Mutations in a minibinder designed against an acyl carrier protein

The target was an acyl carrier protein from Nannocystis, possibly one domain of it: MKSAAEIRDWMVDYLANNLRIERAAIDPSTRLDDYGMQSILAAAMTRDLQDYVGFELPQNIAARHPTIDALAQALADPSLQT

The starting design was an 84-residue minibinder: SSSFERFLRELPAQYLRFLVFLKKRSPREFRRLAREIGLSEDLIRFLEDGADAAERRLRRGESIEDYARDFARRFLERLAREAQ

The predicted pose of the binder on its target:
Amino acid sequence: MKSAAEIRDWMVDYLANNLRIERAAIDPSTRLDDYGMQSILAAAMTRDLQDYVGFELPQNIAARHPTIDALAQALADPSLQT
Amino acid sequence: SSSFERFLRELPAQYLRFLVFLKKRSPREFRRLAREIGLSEDLIRFLEDGADAAERRLRRGESIEDYARDFARRFLERLAREAQ
Repeated sequence: MKSAAEIRDWMVDYLANNLRIERAAIDPSTRLDDYGMQSILAAAMTRDLQDYVGFELPQNIAARHPTIDALAQALADPSLQT
Repeated sequence: SSSFERFLRELPAQYLRFLVFLKKRSPREFRRLAREIGLSEDLIRFLEDGADAAERRLRRGESIEDYARDFARRFLERLAREAQ
């Protein structure tokens, strides 16, 4: 079971690696929209994140939790993982 | 302008390199994801064509910076046209 911190770090690494920007430039409290997350990148990251956490993500969860921190905290909720 | 427009203006080559990567990983997944976010078939084909052209330039060791800037401009123009 992944913690909120693990999920946050995974997303930061995903963006840094795939966009070739420094981890320090990624602020987990900034809206995901600021990293092009209204595009196919968002869809790809969401699908890859689902594989990482090991469960199917609830519909619209990224729209309801639109920052890296908020999404990570939502996905670490035990009720989603049970 | 939206955060996505700003992103494309500032990092067009990074976006296009990601499209090349995603398409090479799985062309079928690429199209599925593009449809999932609501892109029209014309826009999906536009993205595929851009990724293919960028991939050819990268294989030849060429810079894609100028191509990516032009691609991002044309993509944003098509998005705006379809949104009306």

All structures and effects on binding described here were computed, and would have to be confirmed by experiment.

The first candidate changed binder Leu11 to Met and Phe18 to Pro. Leu11 had grazed target Ile21, while Phe18 lay against target Asn18, Leu41 and Ala44. It was predicted to bind far worse, and no reliable complex emerged. Proline probably both disturbed the first helix and removed a broad hydrophobic contact.

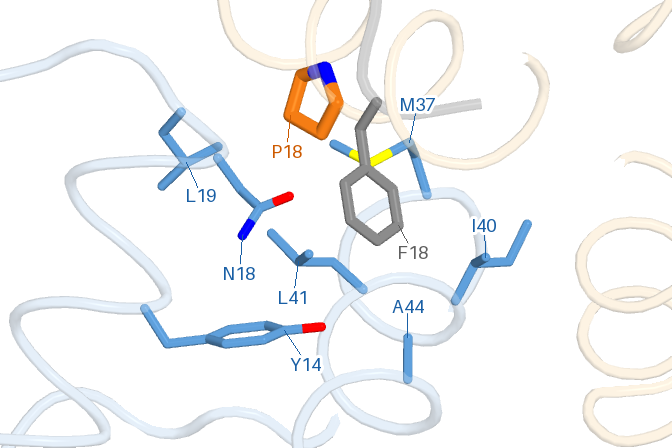
Phe18 to Pro near target Asn18, Leu41 and Ala44, with the old side chain gray, the new one orange and the target blue. These views use one predicted model apiece and draw its polar contacts as dashes; only those that persist from model to model count as bonds in the text.

The next candidate paired Phe18 to Ile with Lys24 to Arg, where the lysine had no lasting target contact. It was inferior by the score, and its placement was uncertain. Isoleucine, though hydrophobic, may not reach across the surface the ring covered.

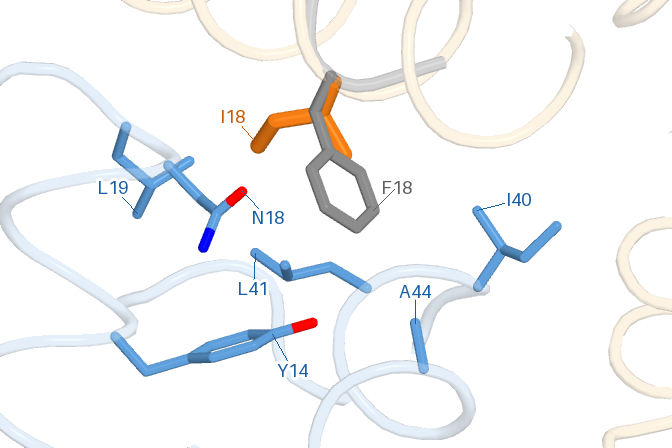
Phe18 to Ile, overlaid on the earlier pose, near target Asn18, Leu41 and Ala44.

Phe7 to Met and Phe30 to Val replaced rings that rested on target Leu19, Tyr35 and Gly36, and on target Ile40, respectively. The pair was predicted to weaken binding greatly. No dependable pose remained, perhaps because two nonpolar contacts shrank at once.

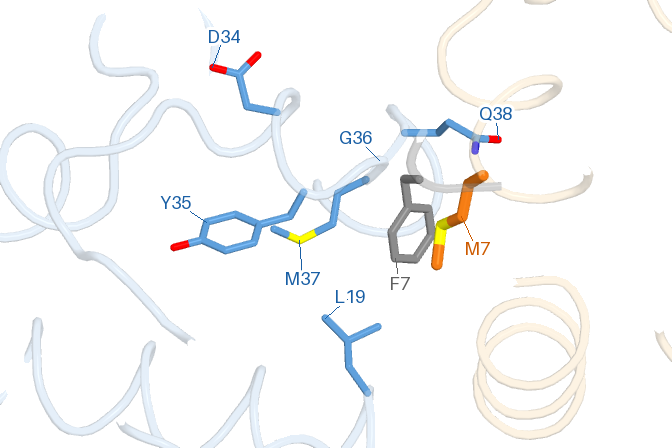
Phe7 to Met beside target Leu19, Tyr35 and Gly36.

Tyr15 to Phe, at a residue brushing target Ser39 and Ile40, accompanied Phe18 to Arg. This candidate scored as far inferior and could not be placed reliably. A charge would plausibly be unwelcome against target Leu41, although the lost hydroxyl may also have mattered.

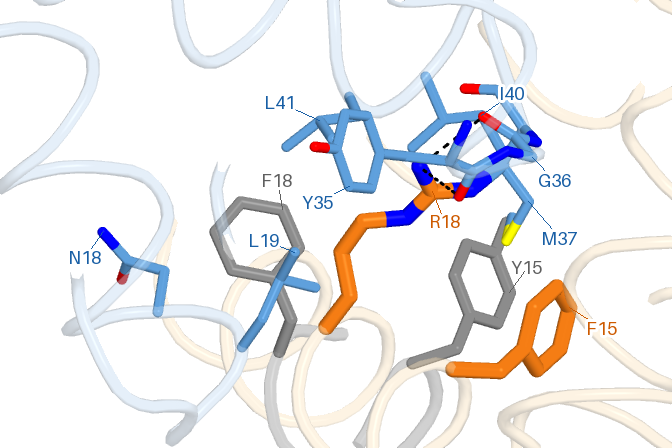
Phe18 to Arg and Tyr15 to Phe near target Asn18, Ile40 and Leu41.

Phe4 to Trp, Gln14 to Met and Arg25 to Tyr came together. The original residues had touched target Ser39, touched target Leu19 and formed a salt bridge with target Asp48, respectively. Predicted binding was much worse, with no settled pose. Tyrosine could not preserve the salt bridge, but its share of the loss was unclear.

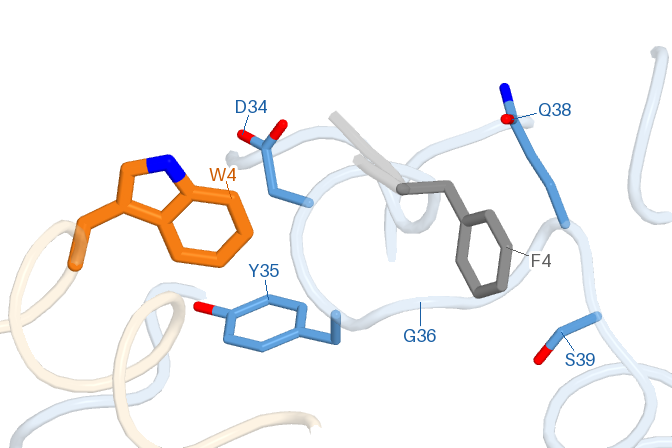
Phe4 to Trp, overlaid on the earlier pose, beside target Gln38 and Ser39.

Another candidate combined Phe18 to Tyr, Arg25 to Tyr and Leu33 to Pro. Leu33, in the second helix, had contacted target Ile40, Ala43, Ala44 and Arg47. The mutations were predicted to weaken binding sharply and left the complex undefined. A proline in that helix could suffice to explain this, so little was learned about Tyr18.

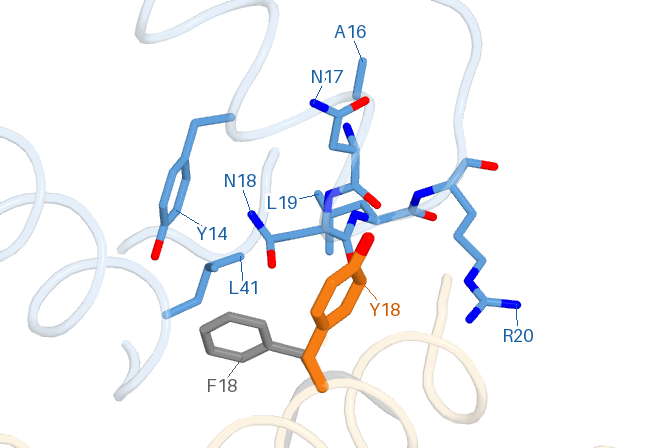
Phe18 to Tyr, overlaid on the earlier pose, near target Asn18, Leu19 and Leu41.

Phe18 to Asp was tried with Ile37 to Met, where the isoleucine had leaned on target Ser39 and Ile40. The result was far inferior by the score, without a trustworthy pose. A short, charged aspartate seemed a poor match for target Leu41 and Ala44.

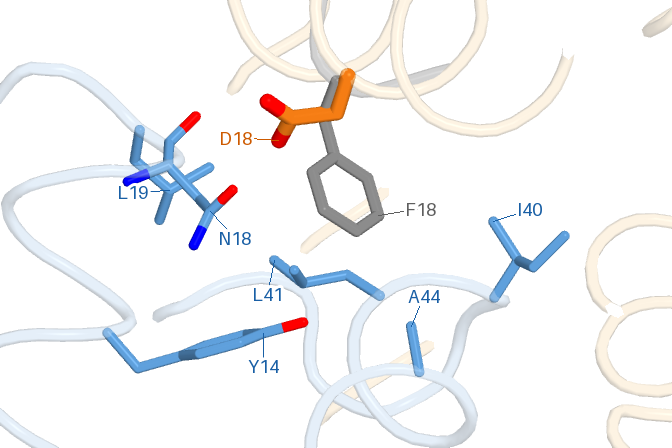
Phe18 to Asp, overlaid on the earlier pose, facing target Asn18, Leu41 and Ala44.

Gln14 to Glu, Phe21 to Lys and Glu36 to Ala followed. Gln14 had met target Leu19, Phe21 had skimmed target Asn18, and Glu36 had lightly touched target Ala43 and Arg47. The candidate was predicted to bind worse. Glu14 kept its contact, Lys21 hydrogen-bonded to target Asn18, and Ala36 lost touch with the target. Removing an acid near target Arg47, or adding one against target Leu19, may have outweighed the new bond.

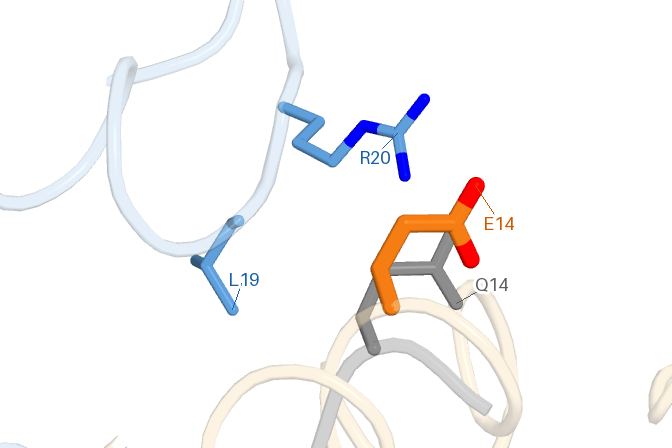
Gln14 to Glu beside target Leu19 and Arg20.

Leu11 to His, at the fringe by target Ile21, was then joined with Gln14 to Glu and Phe18 to Ile. This too was inferior by the score, with an uncertain pose. Every candidate lacking Phe18 had fared worse, suggesting that the ring mattered, although it was never replaced alone.

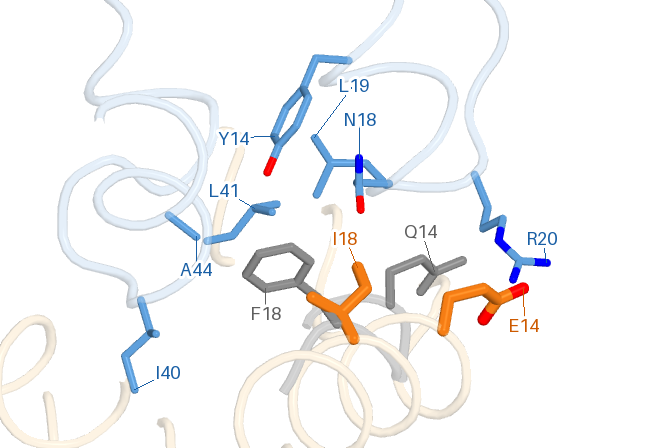
Phe18 to Ile and Gln14 to Glu near target Asn18, Leu19 and Leu41.

Phe4 to Trp, beside target Ser39, was paired with Glu29 to Ala, which removed a glancing contact with target Arg47. Binding was predicted to weaken greatly, and no clear arrangement was found. Such modest original contacts did not explain the size of the loss.

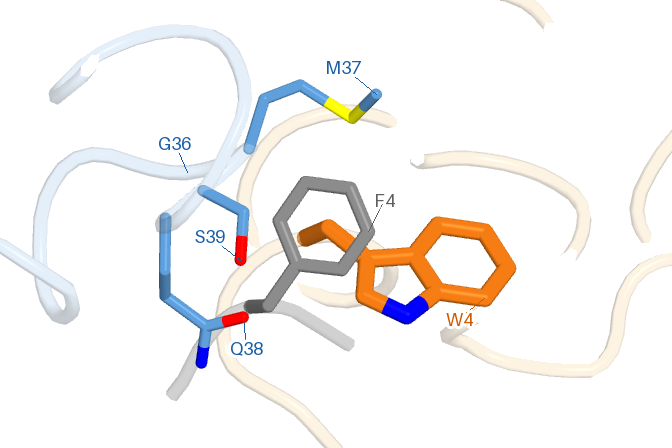
Phe4 to Trp near target Gly36, Gln38 and Ser39.

The next mutations were Arg17 to Tyr, Arg25 to Glu and Ala34 to Lys. Arg17 had sat near the like-charged target Arg20, Arg25 had paired with target Asp48, and Ala34 had just reached target Ile40. The candidate was predicted to bind far worse and lacked a credible pose. Any relief of repulsion may have been outweighed by an acid facing target Asp48 or a lysine crowding target Ile40.

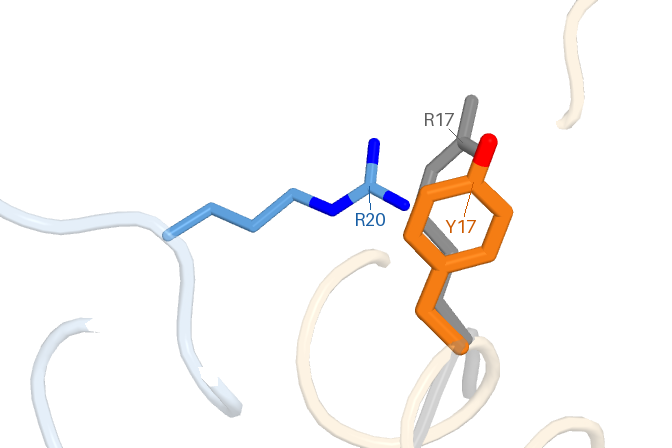
Arg17 to Tyr, overlaid on the earlier pose, beside target Arg20.

Phe4 to Trp was also combined with Phe21 to Leu, altering the residues by target Ser39 and Asn18. Predicted binding was essentially unchanged, and the starting design was kept. Trp4 only grazed target Gln38, and Leu21 made no steady contact. Binder Phe18 traded target Ala44 for Ile40, while Ser3 lost its hydrogen bond to target Asp34 and Leu22 left target Ile40. Tryptophan could apparently be tolerated, so it was not necessarily behind the earlier losses.

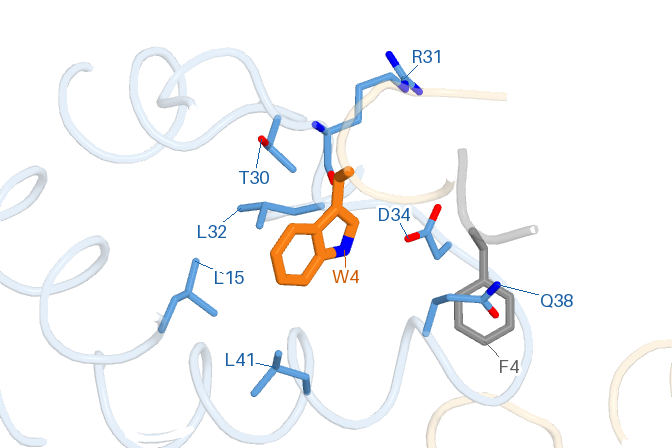
Phe4 to Trp near target Asp34 and Gln38, with the old binder overlaid on the new pose.

Tyr15 to Phe, near target Ser39 and Ile40, returned with Arg56 to Glu and Gly61 to Arg, at positions lacking steady target contact. The score rated this candidate far inferior, and its pose was unresolved. Both candidates with Phe15 had lost heavily, hinting at a role for the hydroxyl, though the other mutations could have disturbed the fold.

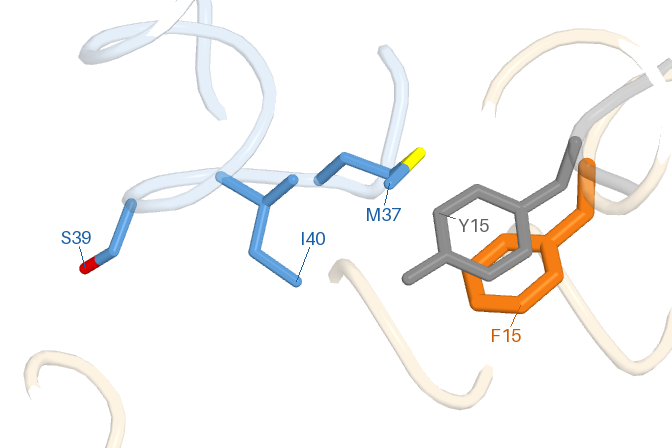
Tyr15 to Phe beside target Ser39 and Ile40.

Phe21 to Arg was made alongside Leu39 to Tyr. Phe21 had only skimmed target Asn18, and Leu39, in a loop, had no lasting target contact. The pair was predicted to strengthen binding greatly and became the working design. Arg21 hydrogen-bonded to the backbone of target Asn18 and lay along target Arg20 despite their like charges, while Tyr39 bonded to the backbone of target Gln38. Binder Tyr15 now contacted target Ser39 and Leu41 and bonded to the backbone of target Ile40. Binder Arg17 was no longer near target Arg20, and Phe18 and Leu22 lost contact with target Ala44 and Ile40, respectively. The backbone bonds probably anchored the hydrophobic contacts, but neither mutation could be credited alone.

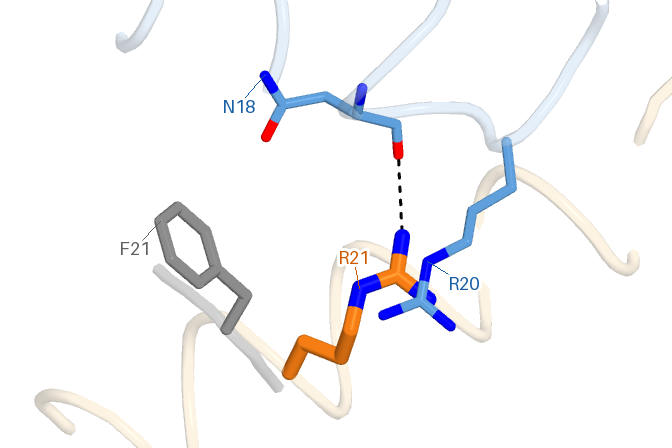
Phe21 to Arg beside target Asn18 and Arg20.

Pro12 to Ala, Glu36 to Gln and Ile37 to Val were introduced into that design. Pro12 had no steady target contact, Glu36 now formed a salt bridge with target Arg47, and Ile37 touched target Ser39 and Ile40. The candidate was superior by the score and became the working design. Ala12 stayed clear of the target, Gln36 merely brushed target Ala43 and Arg47, and Val37 retained only target Ile40. Binder Leu33 also parted from target Arg47. These contact losses did not explain the gain, though replacing proline may have steadied the first helix.

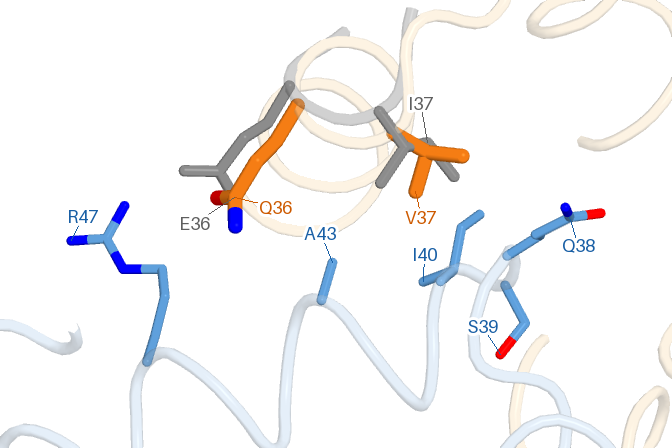
Ile37 to Val and Glu36 to Gln near target Ile40, Ala43 and Arg47.

Binder Leu19 to Ala, Pro27 to Lys and Val37 to Ile came next. Leu19 and Val37 both pressed against target Ile40, whereas Pro27 had no regular contact. The candidate was predicted to bind much worse and was not retained. Ile37 reached target Ser39, Ile40 and Ala43, but neither Ala19 nor Lys27 engaged the target. Binder Ala34 left target Ile40, Ser3 left target Asp33, and Arg6 lost its salt bridge with target Asp34. Thinner hydrophobic cover around target Ile40 was a likely cause.

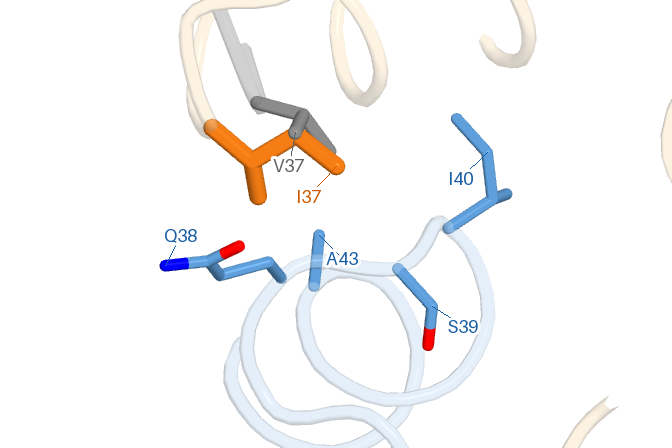
Val37 to Ile beside target Ser39, Ile40 and Ala43.

The best design thus carried Pro12 to Ala, Phe21 to Arg, Glu36 to Gln, Ile37 to Val and Leu39 to Tyr. It had a confidently modelled interface and was predicted to bind far better than the start.

Its sequence was: SSSFERFLRELAAQYLRFLVRLKKRSPREFRRLARQVGYSEDLIRFLEDGADAAERRLRRGESIEDYARDFARRFLERLAREAQ

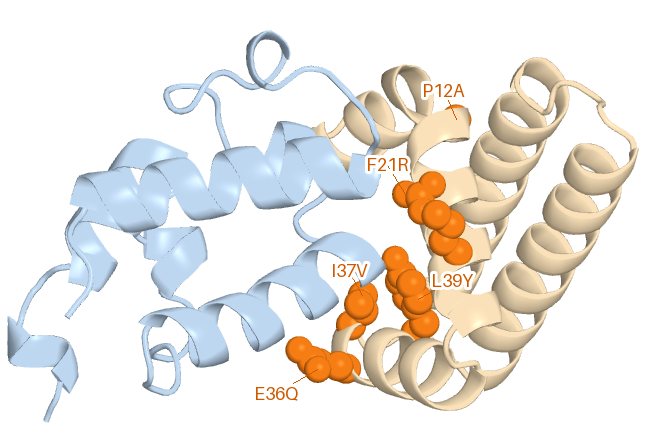
The final complex, with the target pale blue, the binder pale orange and the mutated side chains as orange spheres.

Overall, the predictions favored a hydrophobic cluster around target Ile40, supplied by binder Phe18, Leu19, Phe30, Leu33, Ala34 and Val37. They also favored aromatic rings at binder position 18, against target Leu41, and position 7, against target Leu19 and Tyr35. Around these, the preferred side chains could hydrogen-bond to the target backbone: Tyr15 to Ile40, Arg21 to Asn18 and Tyr39 to Gln38. Binder Ser3 and Arg6 added polar contacts with target Asp34, whereas a salt bridge to target Arg47 appeared dispensable. Although no mutation was tested alone, the predictions argued against prolines within the contacting helices, charged or smaller residues in the hydrophobic cluster, an acid facing target Asp48, and removal of the binder's Tyr15 hydroxyl.